# An antibody Fv against a TfoX C-terminal domain

A cysteine, one residue from the end of its chain, lies beside two phenylalanines at the edge of a largely helical site rich in lysines and glutamates. The target is a TfoX C-terminal domain-containing protein, possibly just one domain of it. All structures and binding effects described here are computed rather than measured.

Target: MSQLTNLPNIGKILEKQLNTVGIKTIEDLKEIGSKEAWLKIREIDDSACYNRLCGLEGAIQNIRWFDLSDKDKKDLKDFYQFCK

Starting Fv: VH: QVQLQQSDAELVKPGASVKISCKASGYNFTYYAMHWAKQKPEQGLEWIGYINLYRGTTKYNEKFKGKATLTADKSSSTAYMQLNSLTSEDSAVYFCKRDVFSHWGQGTTLTVSS VL: DIQMTQSPASLSVSVGETVTITCRASENVGDSLAWYQQKQGKSPQLLVYAIDFLKDGVPSRFSGSGSGTQYSLKINSLQSEDFGSYYCQHFGLFLYTFGGGTRLEIK

Predicted starting complex, target first:
């Protein structure tokens, strides 16, 4: 019932990608986390960028990605660079 | 191009252990979880479990807890599955498979024979 | 736990015929459904993902469809290379579930 597009930062395209890789609800997304969700999406969209990763984390926290803390942004950036 | 190269067929005695390898190439090994599946003759595929290579965590089908142990060596880009206390019911072809959709290893035939 | 029931278990058909293989889930599986082809002695190969998206290189005679709890793989105008086994798969967040398989044999 809960559509992922009800979360901040998640539009129809990202919702379809999440559903395609088995992430269907906010509860699914919170359980797997932004980093692993982002990795799964890269299997079907290798253009997934740092902003997409920030969008997923913001969605989990129910805030715009611009509003992520500096600590969270740095953590996500370090992860992105490690995986790049 | 992505390749998953599994170790050669094994013939082992009941009660023994075996370790099947799956060497990955053509992609960054830590980006994707590695799944394992069992296929007995005349039966379909059974999912065994996965190892998450980024987080270092594993998850198993309950049927295979205590039977299978999944590990990996990041430096050699190789995933491993160890099977313990082998019986004739463990005779099967075993596949490694990259998360999510495609890319399977070629399979490793295990024969457990007295 | 989600169960996937695949039918028929086997089917004998001739080149040029059209077949439909079905997969029924115990609950709604949404877009998390794929189809694989397995030739004897080979590993499974992906044909269709997300219900109806053909993997690159898969002939257009293959098509997937379905929603809710019922999904189908259709093969139009069978070719000799299409004989083998077919599996549907649901994958959840951490677990994979396979259908029982359909063996497609030449008549």
């Amino acid at each position: 019932m809960s559509q992922l597009t009800n979360l901040p930062n998640i539009g129809k395209i990202l919702e379809k990608q999440l559903n395609t890789v088995g992430i269907k609800t906010i509860e699914d997304l919170k359980e797997i986390g932004s980093k692993e969700a982002w990795l799964k999406i890269r299997e079907i969209d290798d253009s997934a960028c740092y902003n997409r990763l920030c969008g997923l984390e913001g969605a989990i926290q129910n805030i715009r990605w611009f509003d992520l803390s500096d600590k969270d942004k740095k953590d996500l950036k370090d992860f992105y660079q490690f995986c790049k | 191009q992505v390749q998953l190269q599994q170790s050669d067929a094994e013939l082992v005695k009941p009660g023994a252990s075996v370790k099947i390898s799956c060497k990955a190439s053509g992609y960054n090994f830590t980006y994707y979880a590695m799944h394992w599946a069992k296929q007995k003759p005349e039966q379909g595929l059974e999912w065994i479990g996965y190892i998450n290579l980024y987080r270092g965590t594993t998850k198993y089908n309950e049927k295979f807890k205590g039977k299978a142990t999944l590990t990996a060596d990041k430096s050699s880009s190789t995933a491993y599955m160890q099977l313990n206390s082998l019986t004739s019911e463990d005779s099967a072809v075993y596949f490694c498979k990259r998360d999510v959709f495609s890319h399977w290893g070629q399979g490793t035939t295990l024969t457990v024979s007295s | 736990d989600i169960q996937m029931t695949q039918s028929p278990a086997s089917l004998s058909v001739s080149v040029g015929e059209t077949v439909t293989i079905t997969c029924r889930a115990s609950e709604n599986v949404g877009d998390s459904l794929a189809w694989y082809q397995q030739k004897q002695g080979k590993s499974p190969q992906l044909l269709v993902y997300a219900i109806d998206f053909l993997k690159d290189g898969v002939p257009s005679r293959f098509s997937g469809s379905g929603s809710g709890t019922q999904y189908s793989l259709k093969i139009n105008s069978l070719q000799s290379e299409d004989f083998g086994s077919y599996y549907c798969q649901h994958f959840g967040l951490f677990l994979y579930t396979f259908g029982g398989g359909t063996r497609l044999e030449i008549k």

Numbering is sequential along each chain. Antibody residues are marked heavy or light; unmarked residues belong to the target. Each mutant is compared with the template, the best design so far.

## Heavy Tyr54Phe and Asp99Trp, light Leu93Arg

Heavy Tyr54 grazes Lys35, heavy Asp99 forms a salt bridge with Lys40, and light Leu93 packs against Asp28, Glu31 and Ile32. Once mutated, the Fv is predicted to grip more loosely. No reliable pose emerges, though tryptophan cannot replace the salt bridge.

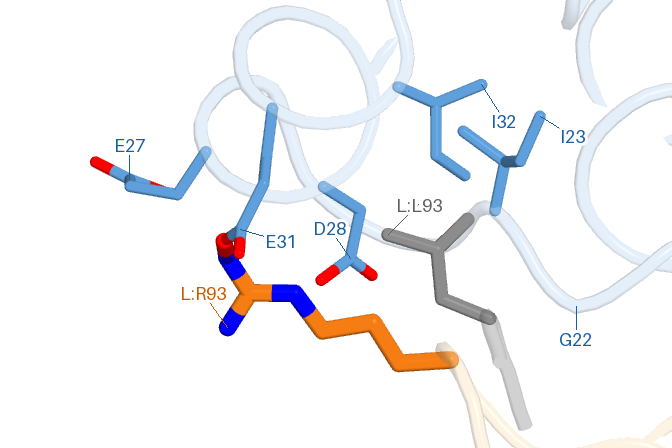
Light Leu93Arg near Asp28, Glu31 and Ile32, with the old side chain gray, the new orange and target residues blue. The close-ups each come from a single predicted structure, whose polar contacts are dashed; some don't hold up in repeat predictions, and the text doesn't count them.

## Light Ser32Trp, Phe53Leu and Gly92Tyr

Light Ser32 hydrogen-bonds to the Asn19 backbone, light Phe53 rests on Lys16, and light Gly92 brushes Gly22. The prediction is a probable loss of affinity. The pose is uncertain; two new rings may crowd the target's backbone.

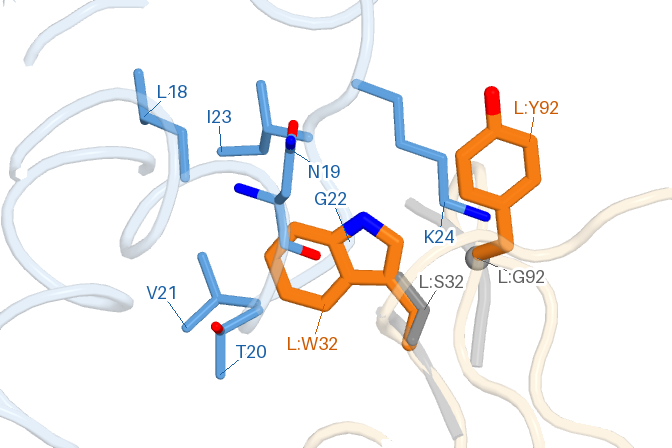
Light Ser32Trp and Gly92Tyr, overlaid on the template's pose, near Asn19, Gly22 and Lys24.

## Heavy Tyr54Val, light Leu93Tyr

Heavy Tyr54 skims Lys35, while light Leu93 lies against Asp28, Glu31 and Ile32. Computed binding is weaker. Without a dependable pose, contacts cannot explain why.

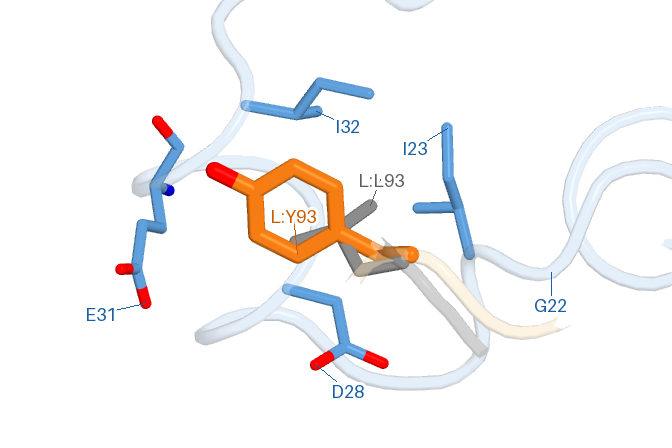
Light Leu93Tyr near Asp28, Glu31 and Ile32.

## Heavy Asn52Thr and Tyr54Trp, light Ser32Asp

Heavy Asn52 hydrogen-bonds to Glu36, heavy Tyr54 grazes Lys35, and light Ser32 bonds to the Asn19 backbone. Predicted affinity is lower than the template's. Placement is again uncertain, but aspartate would be a poor partner for a backbone carbonyl.

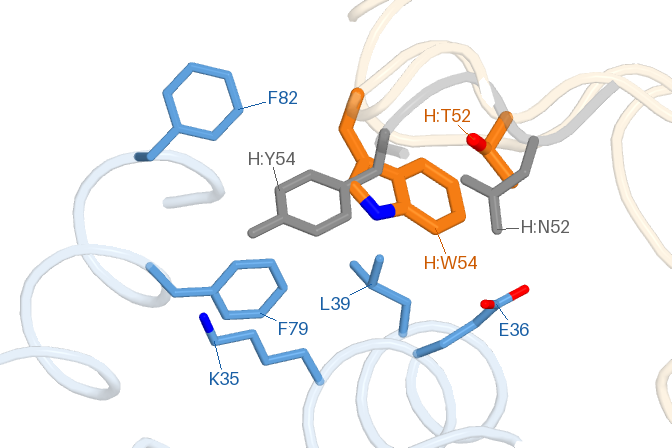
Heavy Tyr54Trp and Asn52Thr, overlaid on the template's pose, near Lys35, Glu36 and Phe79.

## Light Phe91Val and Phe94Tyr

In CDR-L3, light Phe91 covers Thr20, Val21 and Gly22, and light Phe94 meets Glu31. The modelled interaction gains greatly in strength, and this mutant becomes the template. Light Val91 touches only Val21, while light Tyr94 stays on Glu31. The smaller side chain may seat the loop better, and the hydroxyl offers glutamate a polar partner; their contributions are not separated.

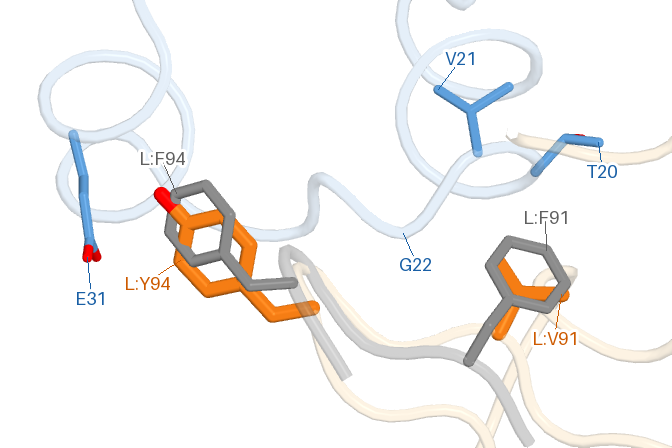
Light Phe91Val and Phe94Tyr beside Thr20, Val21, Gly22 and Glu31.

## Heavy Tyr54Leu, light Asp31Thr

Heavy Tyr54 now packs against Glu36 and Phe79; light Asp31 pairs with Lys16 and touches Asn19. With these mutations, the expected grip is about the same, and the template stands. Heavy Leu54 only grazes Glu36. Light Thr31 rests on Lys16 and hydrogen-bonds to Thr20's side chain and backbone, perhaps offsetting the lost salt bridge.

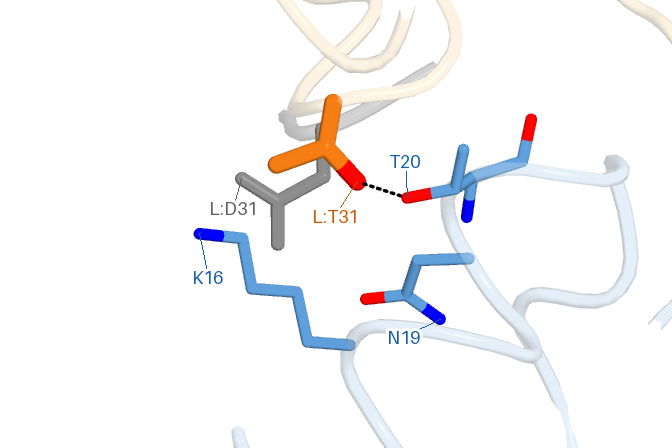
Light Asp31Thr beside Lys16, Asn19 and Thr20.

## Heavy Tyr32Lys, light His90Trp

Heavy Tyr32 leans on Glu43, and light His90 hydrogen-bonds to Lys24. Affinity probably falls, by prediction. Heavy Lys32 hardly reaches Arg42 or Glu43, and light Trp90 has no lasting contact. Glu43 loses its salt bridge with heavy Arg98 and lies near the like-charged heavy Asp99. Two polar links lost without replacement may outweigh new packing of light Tyr49 on Thr20.

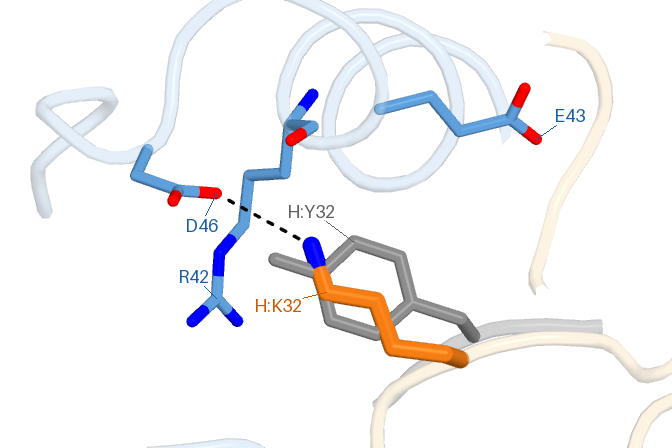
Heavy Tyr32Lys near Arg42 and Glu43, with the old binder overlaid on the new pose.

## Heavy Tyr31Leu, Tyr54Leu and Arg55Lys

Heavy Tyr31 touches Cys83, heavy Tyr54 contacts Glu36 and Phe79, and heavy Arg55 binds Glu36 and the Ile32 backbone. Computation gives tighter binding, and all three mutations enter the template. Heavy Leu31 adds Phe82, while heavy Leu54 skims Glu36, Leu39 and Phe79. Heavy Lys55 keeps arginine's links and adds the Glu31 backbone. Broader nonpolar packing and that extra bond plausibly outweigh a lost backbone bond from heavy Val100 to Glu43.

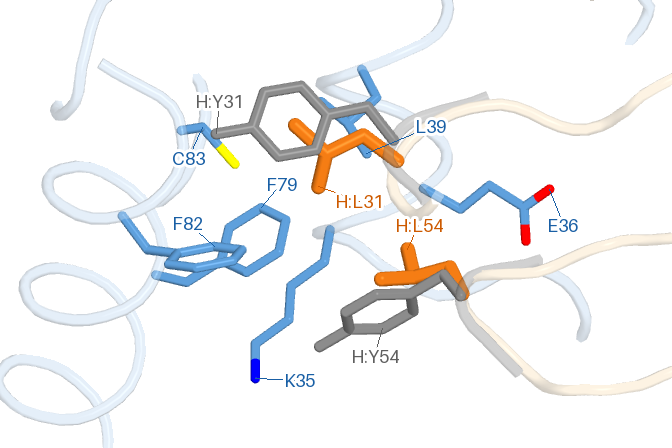
Heavy Tyr31Leu and Tyr54Leu near Glu36, Leu39, Phe79, Phe82 and Cys83.

## Heavy Val100Asp, light Phe53Glu and Tyr94Lys

Heavy Val100 packs against Val21, Lys40 and Glu43, light Phe53 rests on Lys16, and light Tyr94 hydrogen-bonds to Glu31. Modelled affinity is far lower, with no trustworthy pose. Burying aspartate between Val21 and Glu43 could be costly, but three charges arrive together.

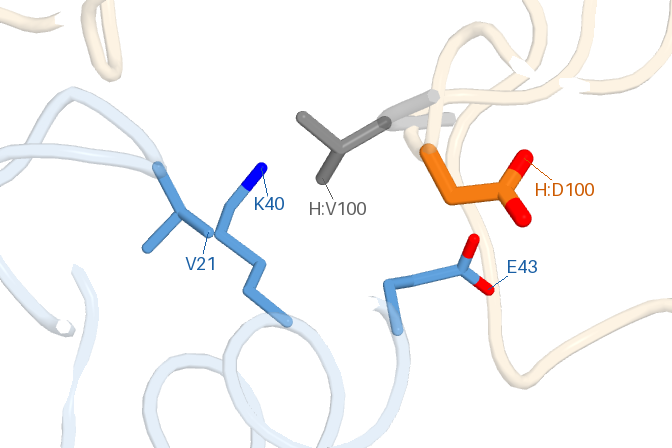
Heavy Val100Asp, overlaid on the template's pose, near Val21, Lys40 and Glu43.

## Heavy Asn52Ser, light Asp31Thr and Phe53Glu

Heavy Asn52 bonds to Glu36; light Asp31 pairs with Lys16, which also supports light Phe53. The predicted interaction strengthens, making this the template. Heavy Ser52 preserves its bond, light Thr31 bonds twice to Thr20, and light Glu53 takes over the Lys16 salt bridge. This division of labor may explain the gain. Glu31 also exchanges its light Tyr94 hydrogen bond for a salt bridge with heavy Lys59.

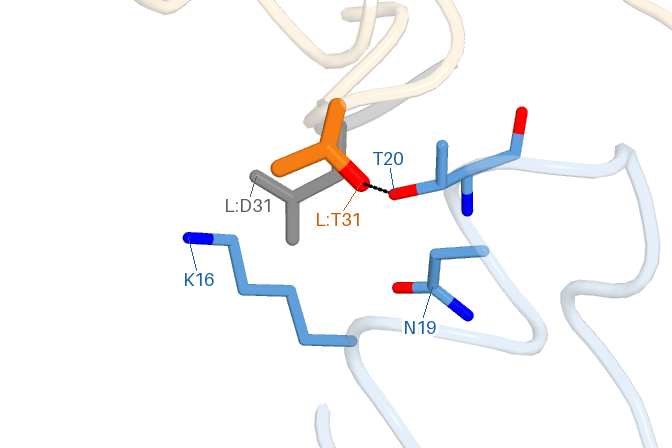
Light Asp31Thr with Lys16, Asn19 and Thr20.

## Heavy Tyr32Phe, light Tyr49Asp

Heavy Tyr32 brushes Glu43, and light Tyr49, a framework residue, packs against Ile44. After these mutations, a looser grip is expected. Heavy Phe32 makes no stable contact and light Asp49 scarcely reaches Ile44. A short, charged side chain probably covers isoleucine poorly.

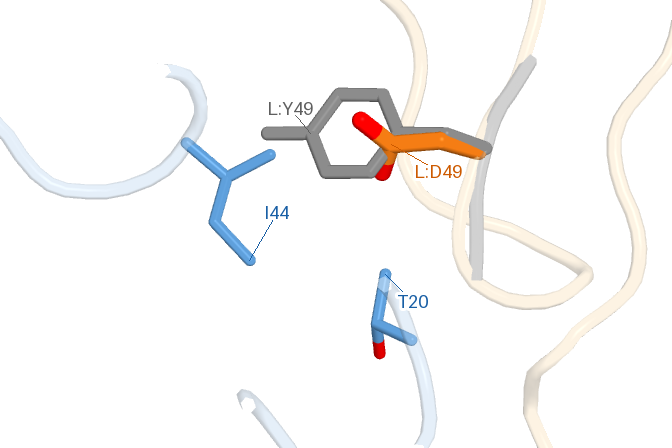
Light Tyr49Asp near Thr20 and Ile44.

## Heavy Val100Leu, light Thr31Ser and Ser32Met

Heavy Val100 contacts Val21 and Lys40, light Thr31 holds Lys16 and Thr20, and light Ser32 bonds to the Asn19 backbone. The forecast is a large loss of affinity. Heavy Leu100 adds Glu43, and light Ser31 keeps only Thr20. Light Met32 trades its hydrogen bond for packing on Asn19, Gly22 and Lys24. Added bulk may displace the light chain, since light Glu53, His90 and Val91 lose their links to Lys16, Lys24 and Val21.

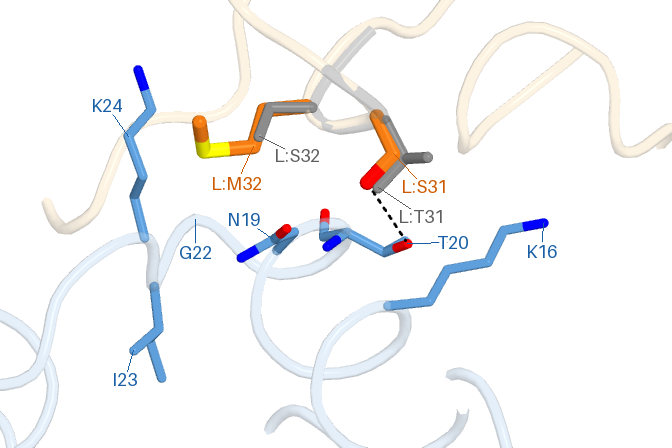
Light Ser32Met and Thr31Ser near Lys16, Asn19, Thr20 and Lys24.

## Heavy Lys55Pro, light Gly92Trp and Tyr94Leu

Heavy Lys55 binds Glu36 and the Glu31 and Ile32 backbone, light Gly92 skims Val21 and Gly22, and light Tyr94 covers Glu31 and Ile32. The mutant computes as a weaker binder. Light Trp92 reaches Lys24 and bonds to Asp28, and light Leu94 meets Ile32 and Lys40. These contacts apparently cannot repay the loss of heavy Lys55's polar links, light Ser32's hydrogen bond and light Val91's packing.

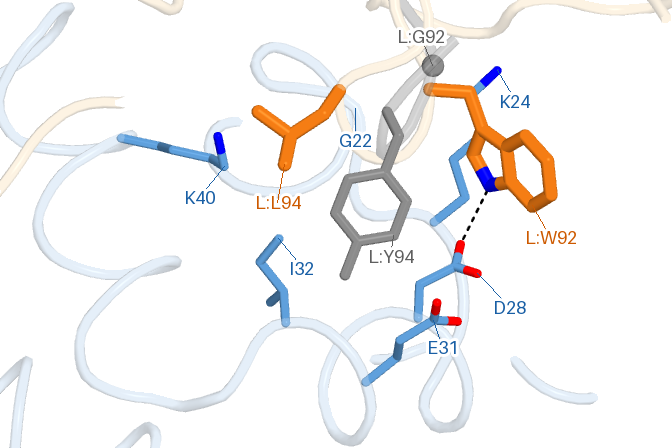
Light Tyr94Leu and Gly92Trp near Lys24, Asp28, Ile32 and Lys40.

## Heavy Tyr32His and Arg98Leu, light Gly92Asp

Heavy Tyr32 grazes Glu43, heavy Arg98 pairs with it, and light Gly92 skims Val21 and Gly22. Predicted affinity drops. Both new heavy residues disengage, and light Asp92 only brushes Gly22. Heavy Asp99 leaves Lys40 and lies against Glu43, so two salt bridges give way to a likely repulsion.

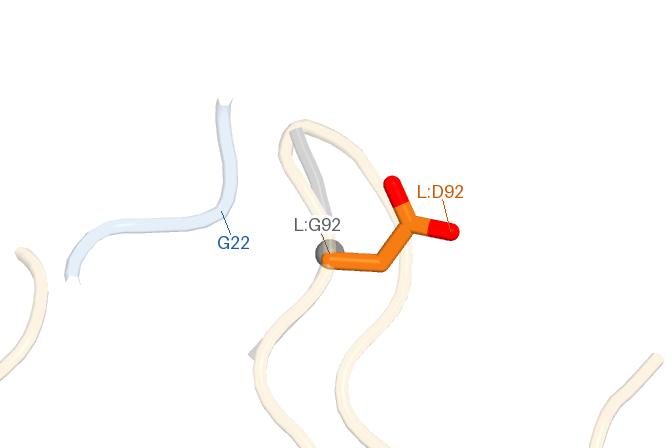
Light Gly92Asp beside Gly22.

## Heavy Thr30Lys and Tyr32Lys, light Leu93Val

Heavy Thr30 makes no stable contact, heavy Tyr32 grazes Glu43, and light Leu93 covers Asp28, Glu31 and Ile32. The modelled interaction keeps its strength, and the template is retained. Heavy Lys30 stays free; light Val93 loses Glu31 but preserves a backbone bond to Gly22. This time heavy Lys32 pairs with Glu43, perhaps compensating for heavy Arg98's lost bridge.

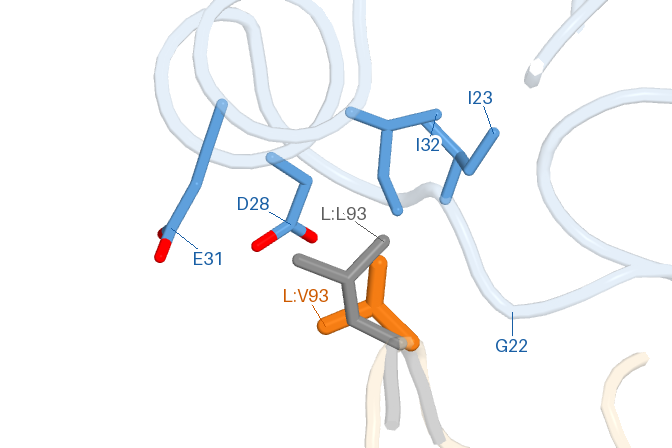
Light Leu93Val near Gly22, Asp28, Glu31 and Ile32.

## Heavy Thr30Asn, light Val91Phe

Heavy Thr30 stands clear of the target, while light Val91 packs on Val21. Once both are replaced, the predicted grip loosens. Heavy Asn30 also stands clear, pointing to light Phe91 as the likelier cause, although it adds contact with Thr20. Together with the earlier reverse mutation, this suggests that fit matters more here than contact area.

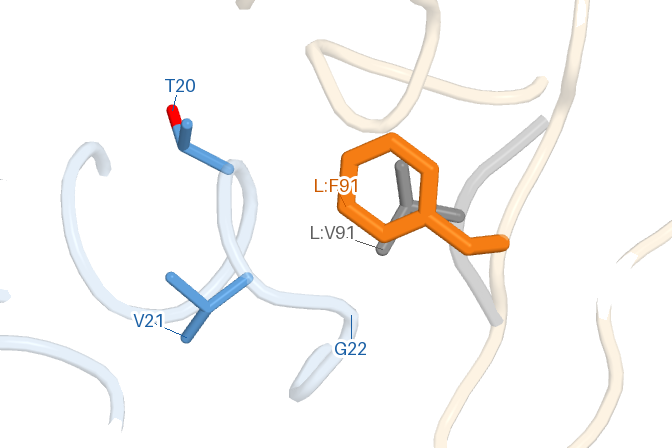
Light Val91Phe beside Thr20, Val21 and Gly22.

## Heavy Leu31Phe and Lys55Arg, light Thr31Asp

Heavy Leu31 covers Leu39, Phe79, Phe82 and Cys83; heavy Lys55 binds Glu36 and nearby backbone; light Thr31 holds Lys16 and Thr20. The prediction shows probably no real difference, leaving the template unchanged. Heavy Phe31 covers the same patch, heavy Arg55 keeps Glu36, and light Asp31 takes Lys16 from light Glu53. Several hydrogen bonds and heavy Arg98's bridge disappear, so the contacts only partly explain the tie.

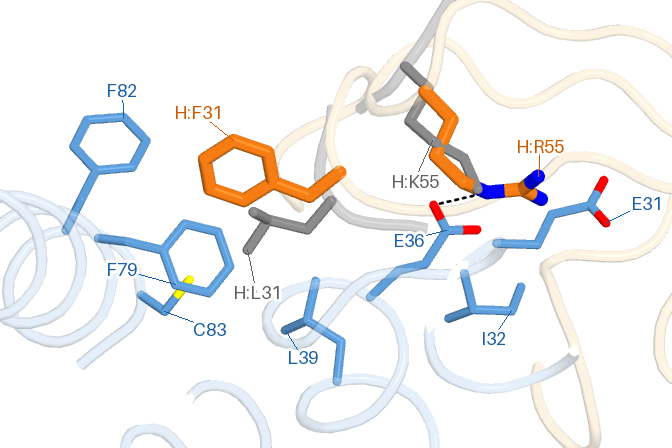
Heavy Leu31Phe and Lys55Arg near Glu36, Leu39, Phe79, Phe82 and Cys83.

## Heavy Asn28Gly and Phe101Leu

Heavy Asn28 brushes Phe82, and heavy Phe101 packs against Thr20 and Ile44. Computed binding is essentially unaltered, and the template stays. Heavy Gly28 loses contact and heavy Leu101 only grazes Ile44, while light Tyr94 regains its Glu31 hydrogen bond. The ring's packing may be dispensable.

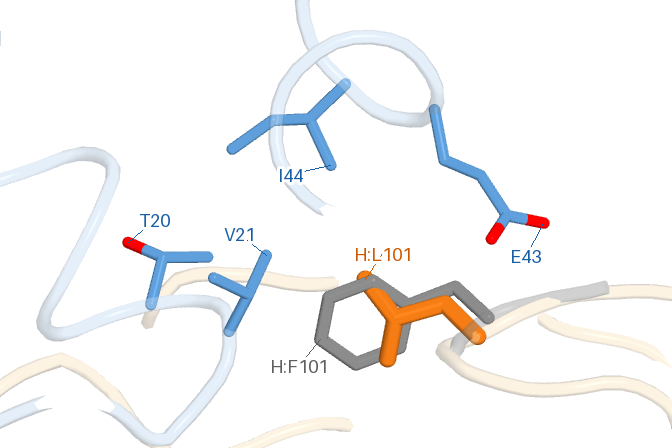
Heavy Phe101Leu near Thr20 and Ile44.

## The resulting Fv

The best design carries heavy Tyr31Leu, Asn52Ser, Tyr54Leu and Arg55Lys with light Asp31Thr, Phe53Glu, Phe91Val and Phe94Tyr. It is predicted to bind far better than the starting Fv, through a confidently modelled interface.

Final Fv: VH: QVQLQQSDAELVKPGASVKISCKASGYNFTLYAMHWAKQKPEQGLEWIGYISLLKGTTKYNEKFKGKATLTADKSSSTAYMQLNSLTSEDSAVYFCKRDVFSHWGQGTTLTVSS VL: DIQMTQSPASLSVSVGETVTITCRASENVGTSLAWYQQKQGKSPQLLVYAIDELKDGVPSRFSGSGSGTQYSLKINSLQSEDFGSYYCQHVGLYLYTFGGGTRLEIK

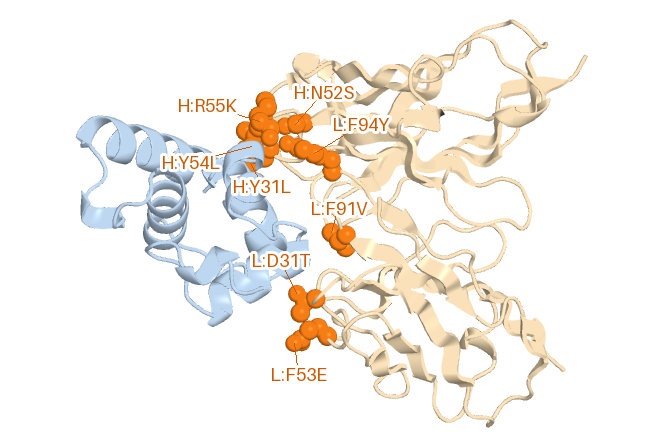
The final complex, with the target pale blue, the binder pale orange and side chains that differ from the start as orange spheres.

## What the target wants

The predictions favor compact nonpolar side chains against Val21, namely valine at light 91 and heavy 100. Leucine or phenylalanine at heavy 31 suits the patch around Cys83, and light Tyr49 covers Ile44. Light Leu93 and Tyr94 lie against Glu31 and Ile32.

Around this packing, they favor complementary charges: heavy Lys55 for Glu36, heavy Lys59 for Glu31, heavy Arg98 for Glu43, heavy Asp99 for Lys40 and light Glu53 for Lys16. Small hydroxyl residues at heavy 52 and light 31 and 32 supply hydrogen bonds, as does light His90.

Most mutations were tested in groups, so the cautions are inferences: avoid bulk at light 32 and 90 to 92, acids against Val21 or Ile44, and removing polar links without replacing them.